User: The target is an Hpt domain-containing protein from Flavobacterium sp.: MAINYNLAKVFALADGDTDFVLKIARIFVEDVPKDLKELEKAIKQKKYEEAFLFAHKIKPSLELFGMLITHDDIILIESWAQLKGKRKEIAATFDSIKIQIGKAIKEIKKDYSIQ

The starting binder is a nanobody, numbered sequentially along its chain: QVQLQESGGGLVQPGGSLRLSCAASGSTFSLNIAGWYRQAPGKQREPVAISSSKGVTLYAEPVKGRFTISRDNAQNKVYLQMNSLKPEDTAVYYCWLFEATLLQESWGQGTQVTVSS

This is the structural model for those sequences.
């Protein structure tokens, strides 16, 4: 089965500091789900400025964790917010983001013994 | 770095049509999310149409039903078919691409579209 995240960039930055890698993994697991809930709420309420802000906030974490396909989907959410689109236009895109982040978090928690 | 080159702009009468083309080239890239922005004189650059490789298309409200974005992934090209053009469509149109492996957006130099009698 394919790995749903890649921490190669974090390992390169860490230069053997495994505590640093663990800290980054914990931050992802703690923070990204909270931001994702706020993004979902903003989309449902068509609060486009909030949707853009939370999508933008999640984006660097997806890059750092090598989740490039999910990163593309987040960019599409940002574009949707700028265009003030209809919810049905990005519902499938958002569902995919939720699924992919959920899979990554499950693997990260297992790999780093979190919670 | 991805290089973007637009073509197909020009002068057209109201009600006319133009097809913009954007050719993307460079080292390593994928044409996952691309689209068109425009900037009218004295206004901020605004998105017009966005396309994803997964088949999602998004349009600004003033152009819905008149403009159609399409893509040719094999040739790394993005198109904007502009029908029923109005004077308010007069702007410089910019090709835009987000390149996922570089985590960078890229912009073309722009092509002028002028809709006038």
């Amino acid at each position: 089965m394919a790995i749903n995240y890649n921490l190669a960039k974090v390992f390169a930055l860490a230069d053997g500091d495994t505590d640093f890698v663990l800290k980054i993994a914990r931050i992802f697991v703690e923070d990204v789900p909270k931001d994702l809930k706020e993004l979902e709420k903003a989309i449902k309420q068509k609060k486009y400025e909030e949707a853009f802000l939370f999508a933008h906030k999640i984006k660097p974490s997806l890059e750092l964790f090598g989740m490039l396909i999910t990163h593309d989907d987040i960019i599409l959410i940002e574009s949707w917010a700028q265009l003030k689109g209809k919810r049905k236009e990005i519902a499938a895109t958002f569902d995919s983001i939720k699924i992919q982040i959920g899979k990554a978090i499950k693997e990260i928690k297992k790999d780093y013994s979190i919670q | 770095q991805v290089q973007l080159q637009e073509s197909g702009g020009g002068l057209v009468q109201p009600g006319g049509s133009l097809r913009l083309s954007c050719a993307a080239s460079g080292s390593t890239f994928s044409l996952n999310i691309a689209g068109w922005y425009r900037q009218a004189p004295g206004k901020q650059r605004e998105p017009v149409a966005i396309s994803s490789s997964k088949g999602v298309t998004l349009y600004a409200e003033p152009v819905k039903g008149r403009f159609t974005i399409s893509r040719d992934n094999a040739q790394n090209k993005v198109y904007l078919q502009m029908n029923s053009l109005k004077p308010e469509d007069t702007a410089v149109y910019y090709c835009w691409l987000f390149e996922a492996t570089l985590l960078q957006e890229s912009w073309g130099q722009g092509t002028q579209v002028t809709v006038s009698s």

How does it sit?

Expert: Every structure and binding effect here comes from computation, not from experiment. The nanobody lies against a mostly helical surface. Its CDR1 meets target D72 and I75, CDR2 covers the stretch from target L76 to E89, and CDR3 reaches target E63, H71 and I75. In the framework, P47 rests on target Q82 and L83. Binder K54 and K64 form salt bridges with target D73 and E89, respectively. Each candidate is compared with the reference, the best design so far.

User: Is the candidate with V56F, Y59R and F98L a stronger binder?

Expert: No, it is predicted to be far weaker. In CDR2, V56 lies on target L76 and Y59 grazes target L83, while F98 in CDR3 covers target H71 and I75. The candidate has no reliable pose, so its new contacts are unknown and no single edit can be blamed.

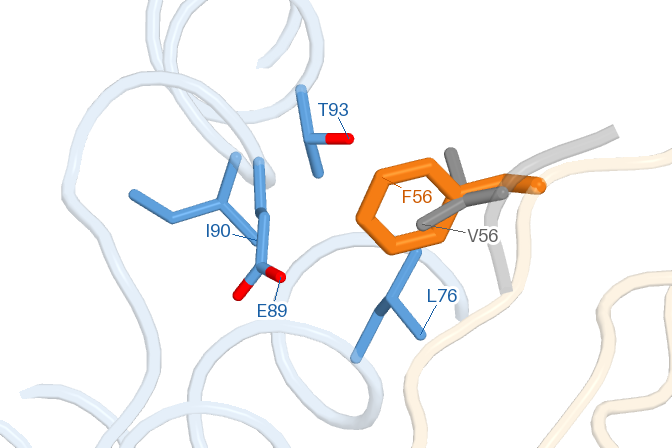
V56F overlaid near target L76, E89 and T93, with the old side chain gray, the new one orange and target residues blue. Dashes in these pictures mark polar contacts in a single prediction; the description keeps to bonds found in a majority of the models.

User: Does I33T disrupt association with the target?

Expert: No, predicted association improves greatly. In CDR1, I33 only presses against target D72 and I75. Threonine keeps the I75 contact and hydrogen-bonds to D72 through both side chain and backbone. Binder S53 also bonds to D72 and A100 meets target H71, though N32 loses its D72 bond. A hydroxyl probably suits the carboxylate better than a hydrocarbon does. This becomes the reference.

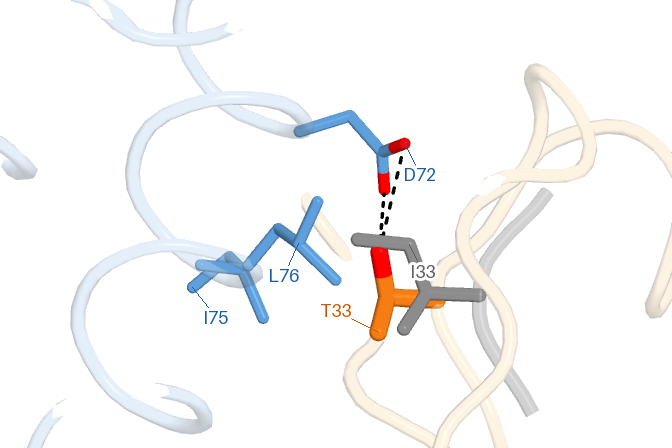
I33T beside target D72, I75 and L76.

User: What happens to binding with L58F and F98Q?

Expert: It likely falls sharply. In CDR2, L58 nestles among target L76, S79, W80, L83 and E89, while F98 touches target K59, H71 and I75. No dependable pose emerges. A rigid ring may fit the leucine's site poorly, but the polar glutamine could also be responsible.

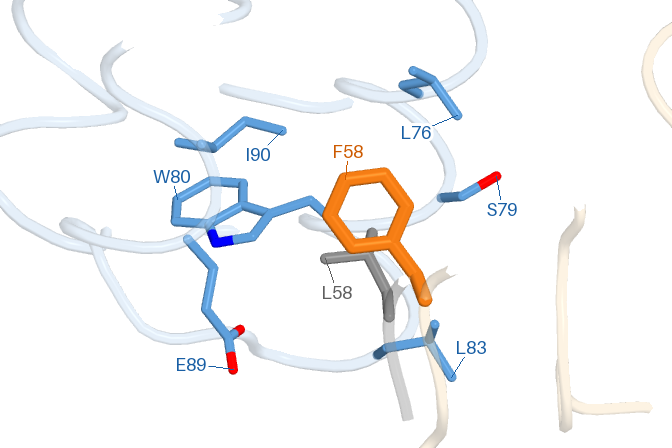
L58F amid target L76, S79, W80 and L83.

User: Could you check whether L58Y, F98L and L103A give the target a stronger partner?

Expert: No, a much weaker one is predicted. Besides changing L58 and F98, this shortens L103, which in CDR3 contacts target P60, E63 and H71. The model cannot place the candidate with confidence, so crowding at 58 and lost packing in CDR3 are only possibilities.

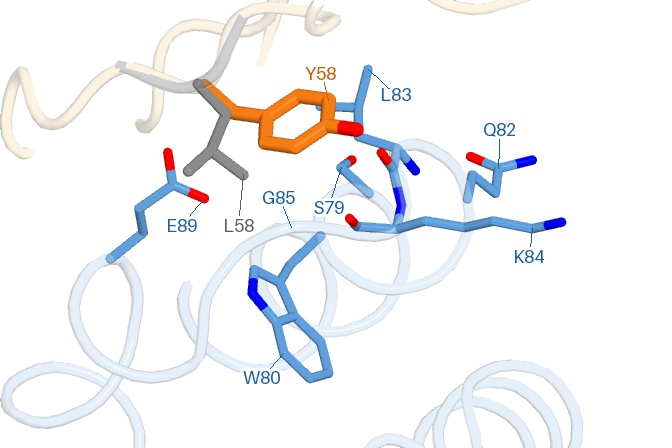
L58Y overlaid near target S79, W80 and L83.

User: Which direction does binding move with F98H, T101Q and L103V?

Expert: Upward, in the prediction. All are in CDR3. H98 keeps only target I75, Q101 just brushes target L68 where threonine packed against it, and V103 keeps target E63 and H71 but leaves P60. The backbone bonds from binder T33 and S53 to target D72 also go, as does A100's contact with H71. These thinner contacts don't explain the gain. The edits carry forward together as the reference.

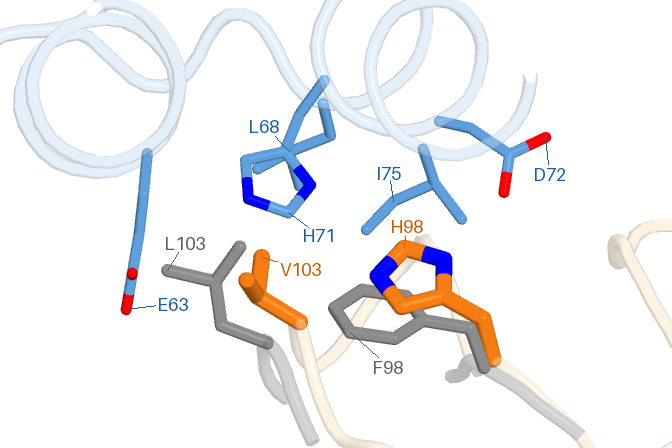
L103V and F98H near target E63, H71 and I75, with the old binder overlaid on the new pose.

User: Is the Y59W candidate a stronger binder?

Expert: No, it is modelled as weaker. Either ring at this CDR2 position only skims target L83, so the contacts leave the loss unexplained.

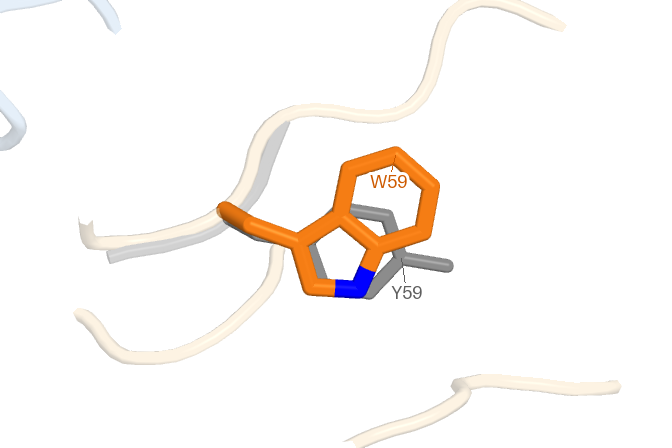
Y59W, with no target residue close enough to be drawn.

User: Do T33S, I50V and L58S disrupt association?

Expert: Yes, severely, by prediction. Each shrinks a contacting side chain: T33 bonds to target D72, I50 in CDR2 rests on target S79, and L58 fills the site by target W80. No trustworthy pose results. Serine keeps a hydroxyl at 33, so lost hydrophobic bulk is a plausible cause.

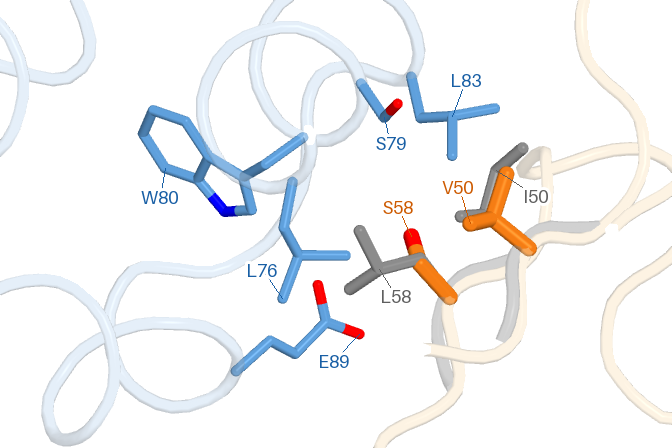
L58S and I50V overlaid near target L76, S79 and W80.

User: What happens to binding with T33N and A100Y?

Expert: It likely goes down. N33 still hydrogen-bonds to target D72 and adds a bond to its backbone. In CDR3, A100 touches only D72, whereas tyrosine also reaches target L68 and I69. The added contacts bring no predicted benefit and don't reveal what goes wrong.

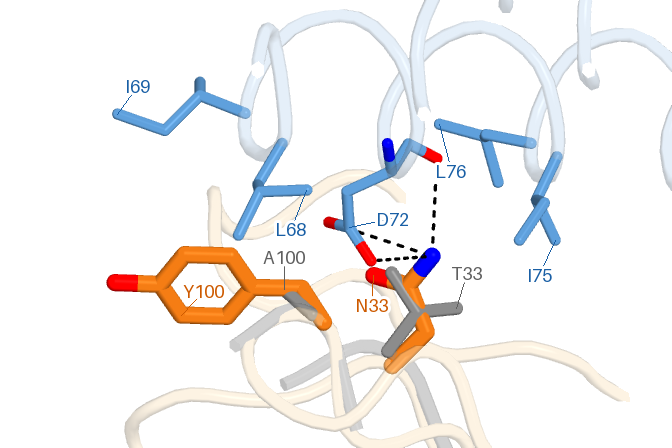
A100Y and T33N near target L68, I69 and D72.

User: Do H98K and Q101L give the target a stronger partner?

Expert: No, a weaker one is expected. L101 sits more firmly on target L68, and K98 keeps target I75 but brings a positive charge close to target K59. Binder W96 loses I75, and V103 loses target E63 and H71. Repulsion and looser CDR3 packing may outweigh the hydrogen bonds gained from binder T33 and S53 to target D72 and from K54 to target S96.

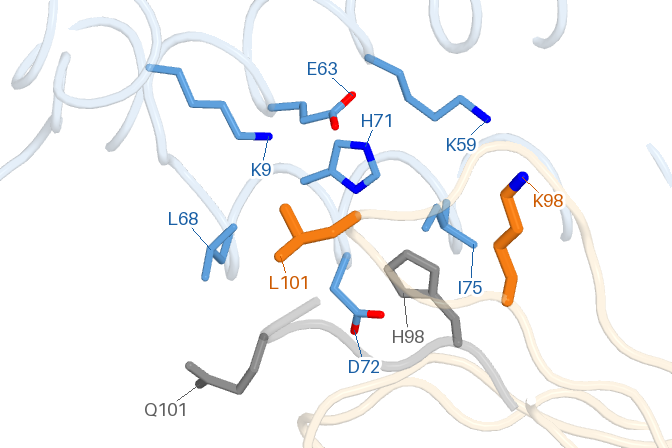
H98K and Q101L near target K59, L68 and I75.

User: Which way does binding move with V56Y, Y59F and A100G?

Expert: Steeply downward, as computed. Y56 keeps target L76 and adds A92, while F59 remains marginal at target L83. G100 gives up target D72 and only brushes E63 and H71, and binder V103 loses H71. Binder T33, S53 and K54 gain hydrogen bonds. Glycine may loosen CDR3, though the tyrosine's bulk could matter too.

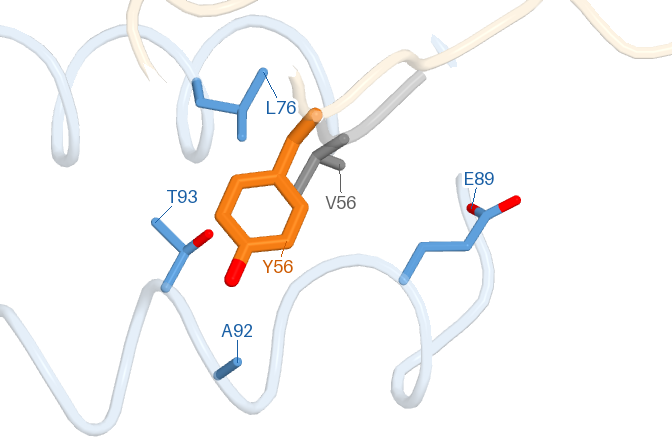
V56Y near target L76, A92 and T93.

User: Is the candidate with S52G, L58R and V103I a stronger binder?

Expert: No, it is predicted to be much weaker, with no settled pose. Glycine removes a CDR2 side chain that lies on target L76, and isoleucine enlarges the one by target E63 and H71. Arginine puts a charge in L58's largely hydrophobic site, which may be costly despite nearby target E89.

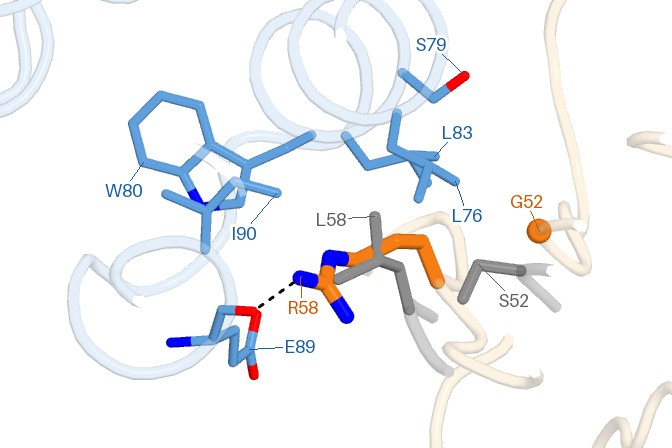
L58R and S52G near target L76, W80 and E89.

User: Does L58W disrupt association?

Expert: Yes, predicted association suffers badly. Leucine's fit among target L76, S79, W80, L83 and E89 gives way to an uncertain pose. This edit stands alone, so it implicates position 58 directly: tryptophan is hydrophobic, but probably the wrong size and shape.

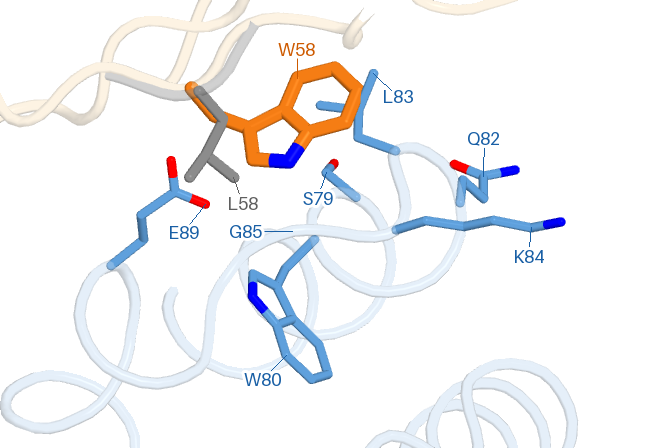
L58W overlaid near target S79, W80 and L83.

User: What happens to binding with I50P, Y59H and A100V?

Expert: It likely drops. P50 adds target L76 and L83 to isoleucine's S79 contact, H59 still grazes L83, and V100 adds target L68 and H71 to D72. Binder T33 and S53 gain bonds to D72, but L58 loses S79. Proline may distort the start of CDR2, although the contacts don't settle the cause.

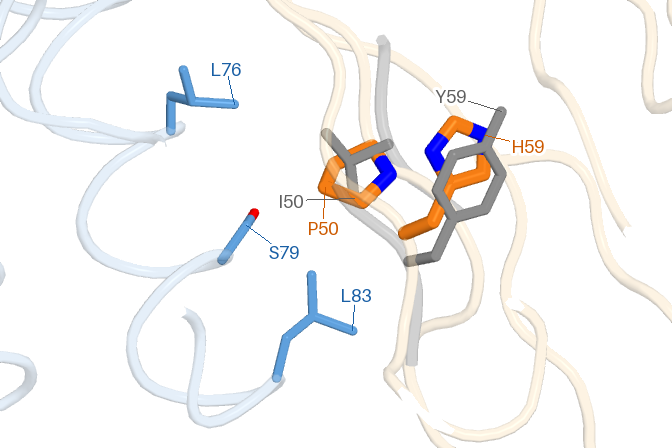
I50P and Y59H with target L76, S79 and L83.

User: Do S53A and L58M give the target a stronger partner?

Expert: No, a far weaker one is predicted. Methionine touches the same target residues as leucine. In CDR2, S53 only brushes target D72 in this reference, and alanine has no lasting contact. Such small changes don't account for the drop, though the missing hydroxyl or methionine's flexibility might contribute.

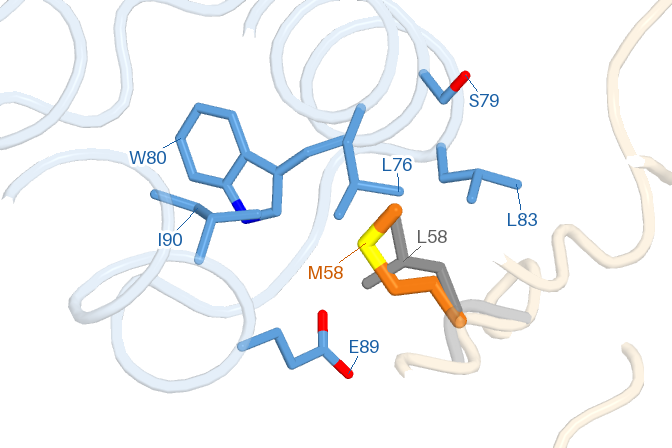
L58M amid target L76, S79, W80 and L83.

User: Which direction does binding move with L31G and A100K?

Expert: Upward, according to the model. Position 31 in CDR1 has no stable target contact before or after. K100 lies against target D72, as alanine did. A positive charge may suit that acidic neighbor, but no salt bridge appears, and glycine could instead help by relaxing CDR1. This pair joins the reference.

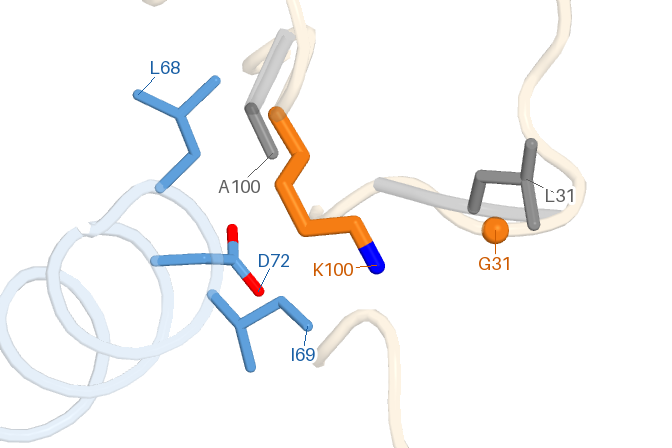
A100K and L31G, with target L68, I69 and D72.

User: Is the candidate with V56P and W96Y a stronger binder?

Expert: No, it is computed to be far weaker. P56 still meets target L76, but in CDR3, Y96 scarcely reaches the target I75 that tryptophan packs against. Binder K54 also loses its salt bridge to target D73, perhaps because proline reshapes CDR2. Either loss could matter.

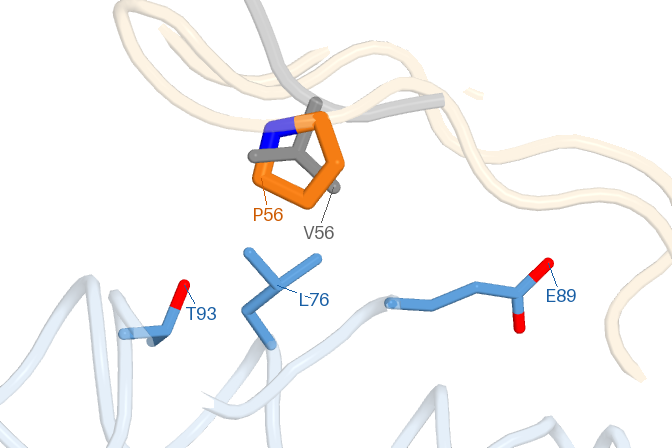
V56P near target L76, E89 and T93.

User: Do S53V, K54F and Y59R disrupt association?

Expert: Yes, heavily, in the prediction, and no credible pose remains. In this reference S53 hydrogen-bonds to target D72 and K54 pairs with target D73. Valine and phenylalanine can do neither, which probably leaves those acids poorly matched. Arginine at 59, by the edge of target L83, may contribute.

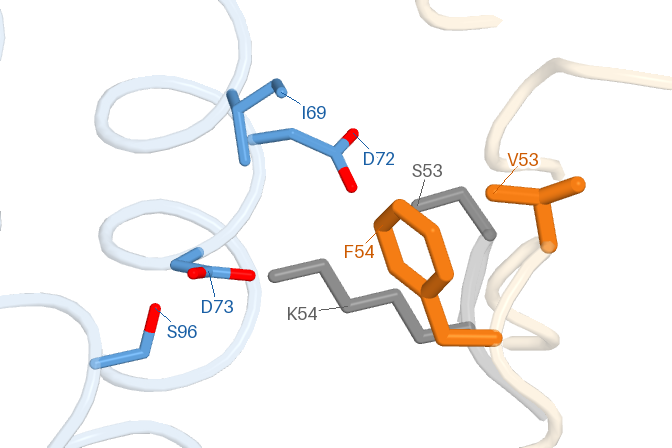
K54F and S53V near target D72 and D73.

User: What happens to binding with V56I and K100R?

Expert: It likely stays put. Isoleucine meets target L76 as valine does, and arginine keeps the positive charge by target D72 while adding L68 and I69. Both edits preserve the chemistry, and the reference stands.

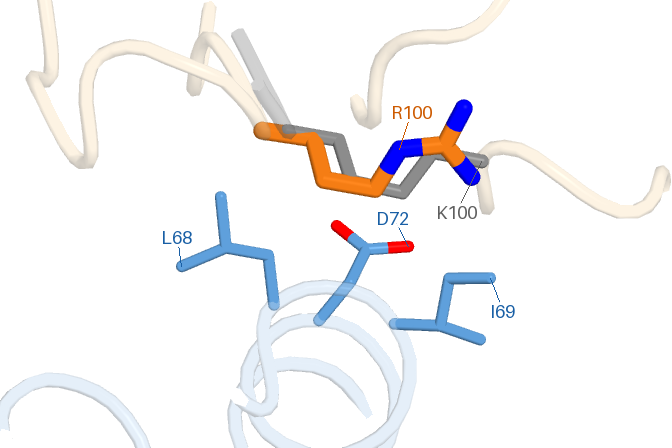
K100R beside target L68, I69 and D72.

User: Which design is best overall, and what does this target want?

Expert: The best carries L31G, I33T, F98H, A100K, T101Q and L103V, and has a confidently modelled interface with far better predicted binding than the start: QVQLQESGGGLVQPGGSLRLSCAASGSTFSGNTAGWYRQAPGKQREPVAISSSKGVTLYAEPVKGRFTISRDNAQNKVYLQMNSLKPEDTAVYYCWLHEKQLVQESWGQGTQVTVSS

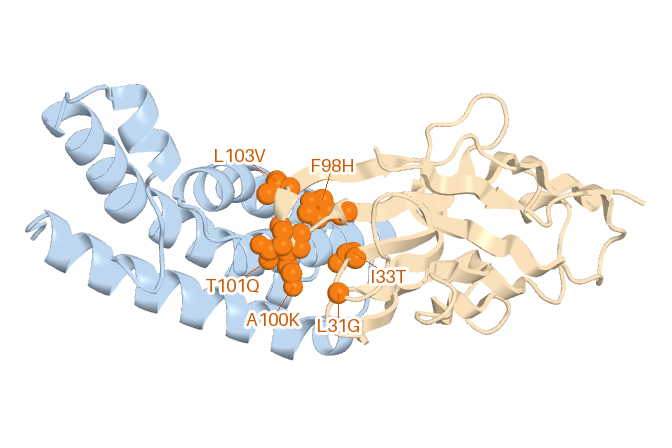
The final complex, with the target pale blue, the binder pale orange and changed side chains as orange spheres.

The predictions favor polar partners for target D72 and D73: threonine at binder 33, the clearest single gain, along with serine at 53 and lysine at 54. Lysine or arginine appears to suit position 100, and binder K64 pairs with target E89.

Across target L76 to L83, they favor compact packing from binder P47, I50, S52, valine or isoleucine at 56, and leucine at 58. Every candidate replacing L58 fares far worse, although only tryptophan is tested alone. In CDR3, W96 and H98 cover target I75, and V103 meets target E63 and H71.

The predictions discourage tryptophan at 58 or 59 and, less certainly because the edits are combined, aromatics at 56, proline in CDR2, positive charge near target K59, and hydrophobic replacements facing the aspartates. Extra contacts alone are a poor guide to predicted binding here.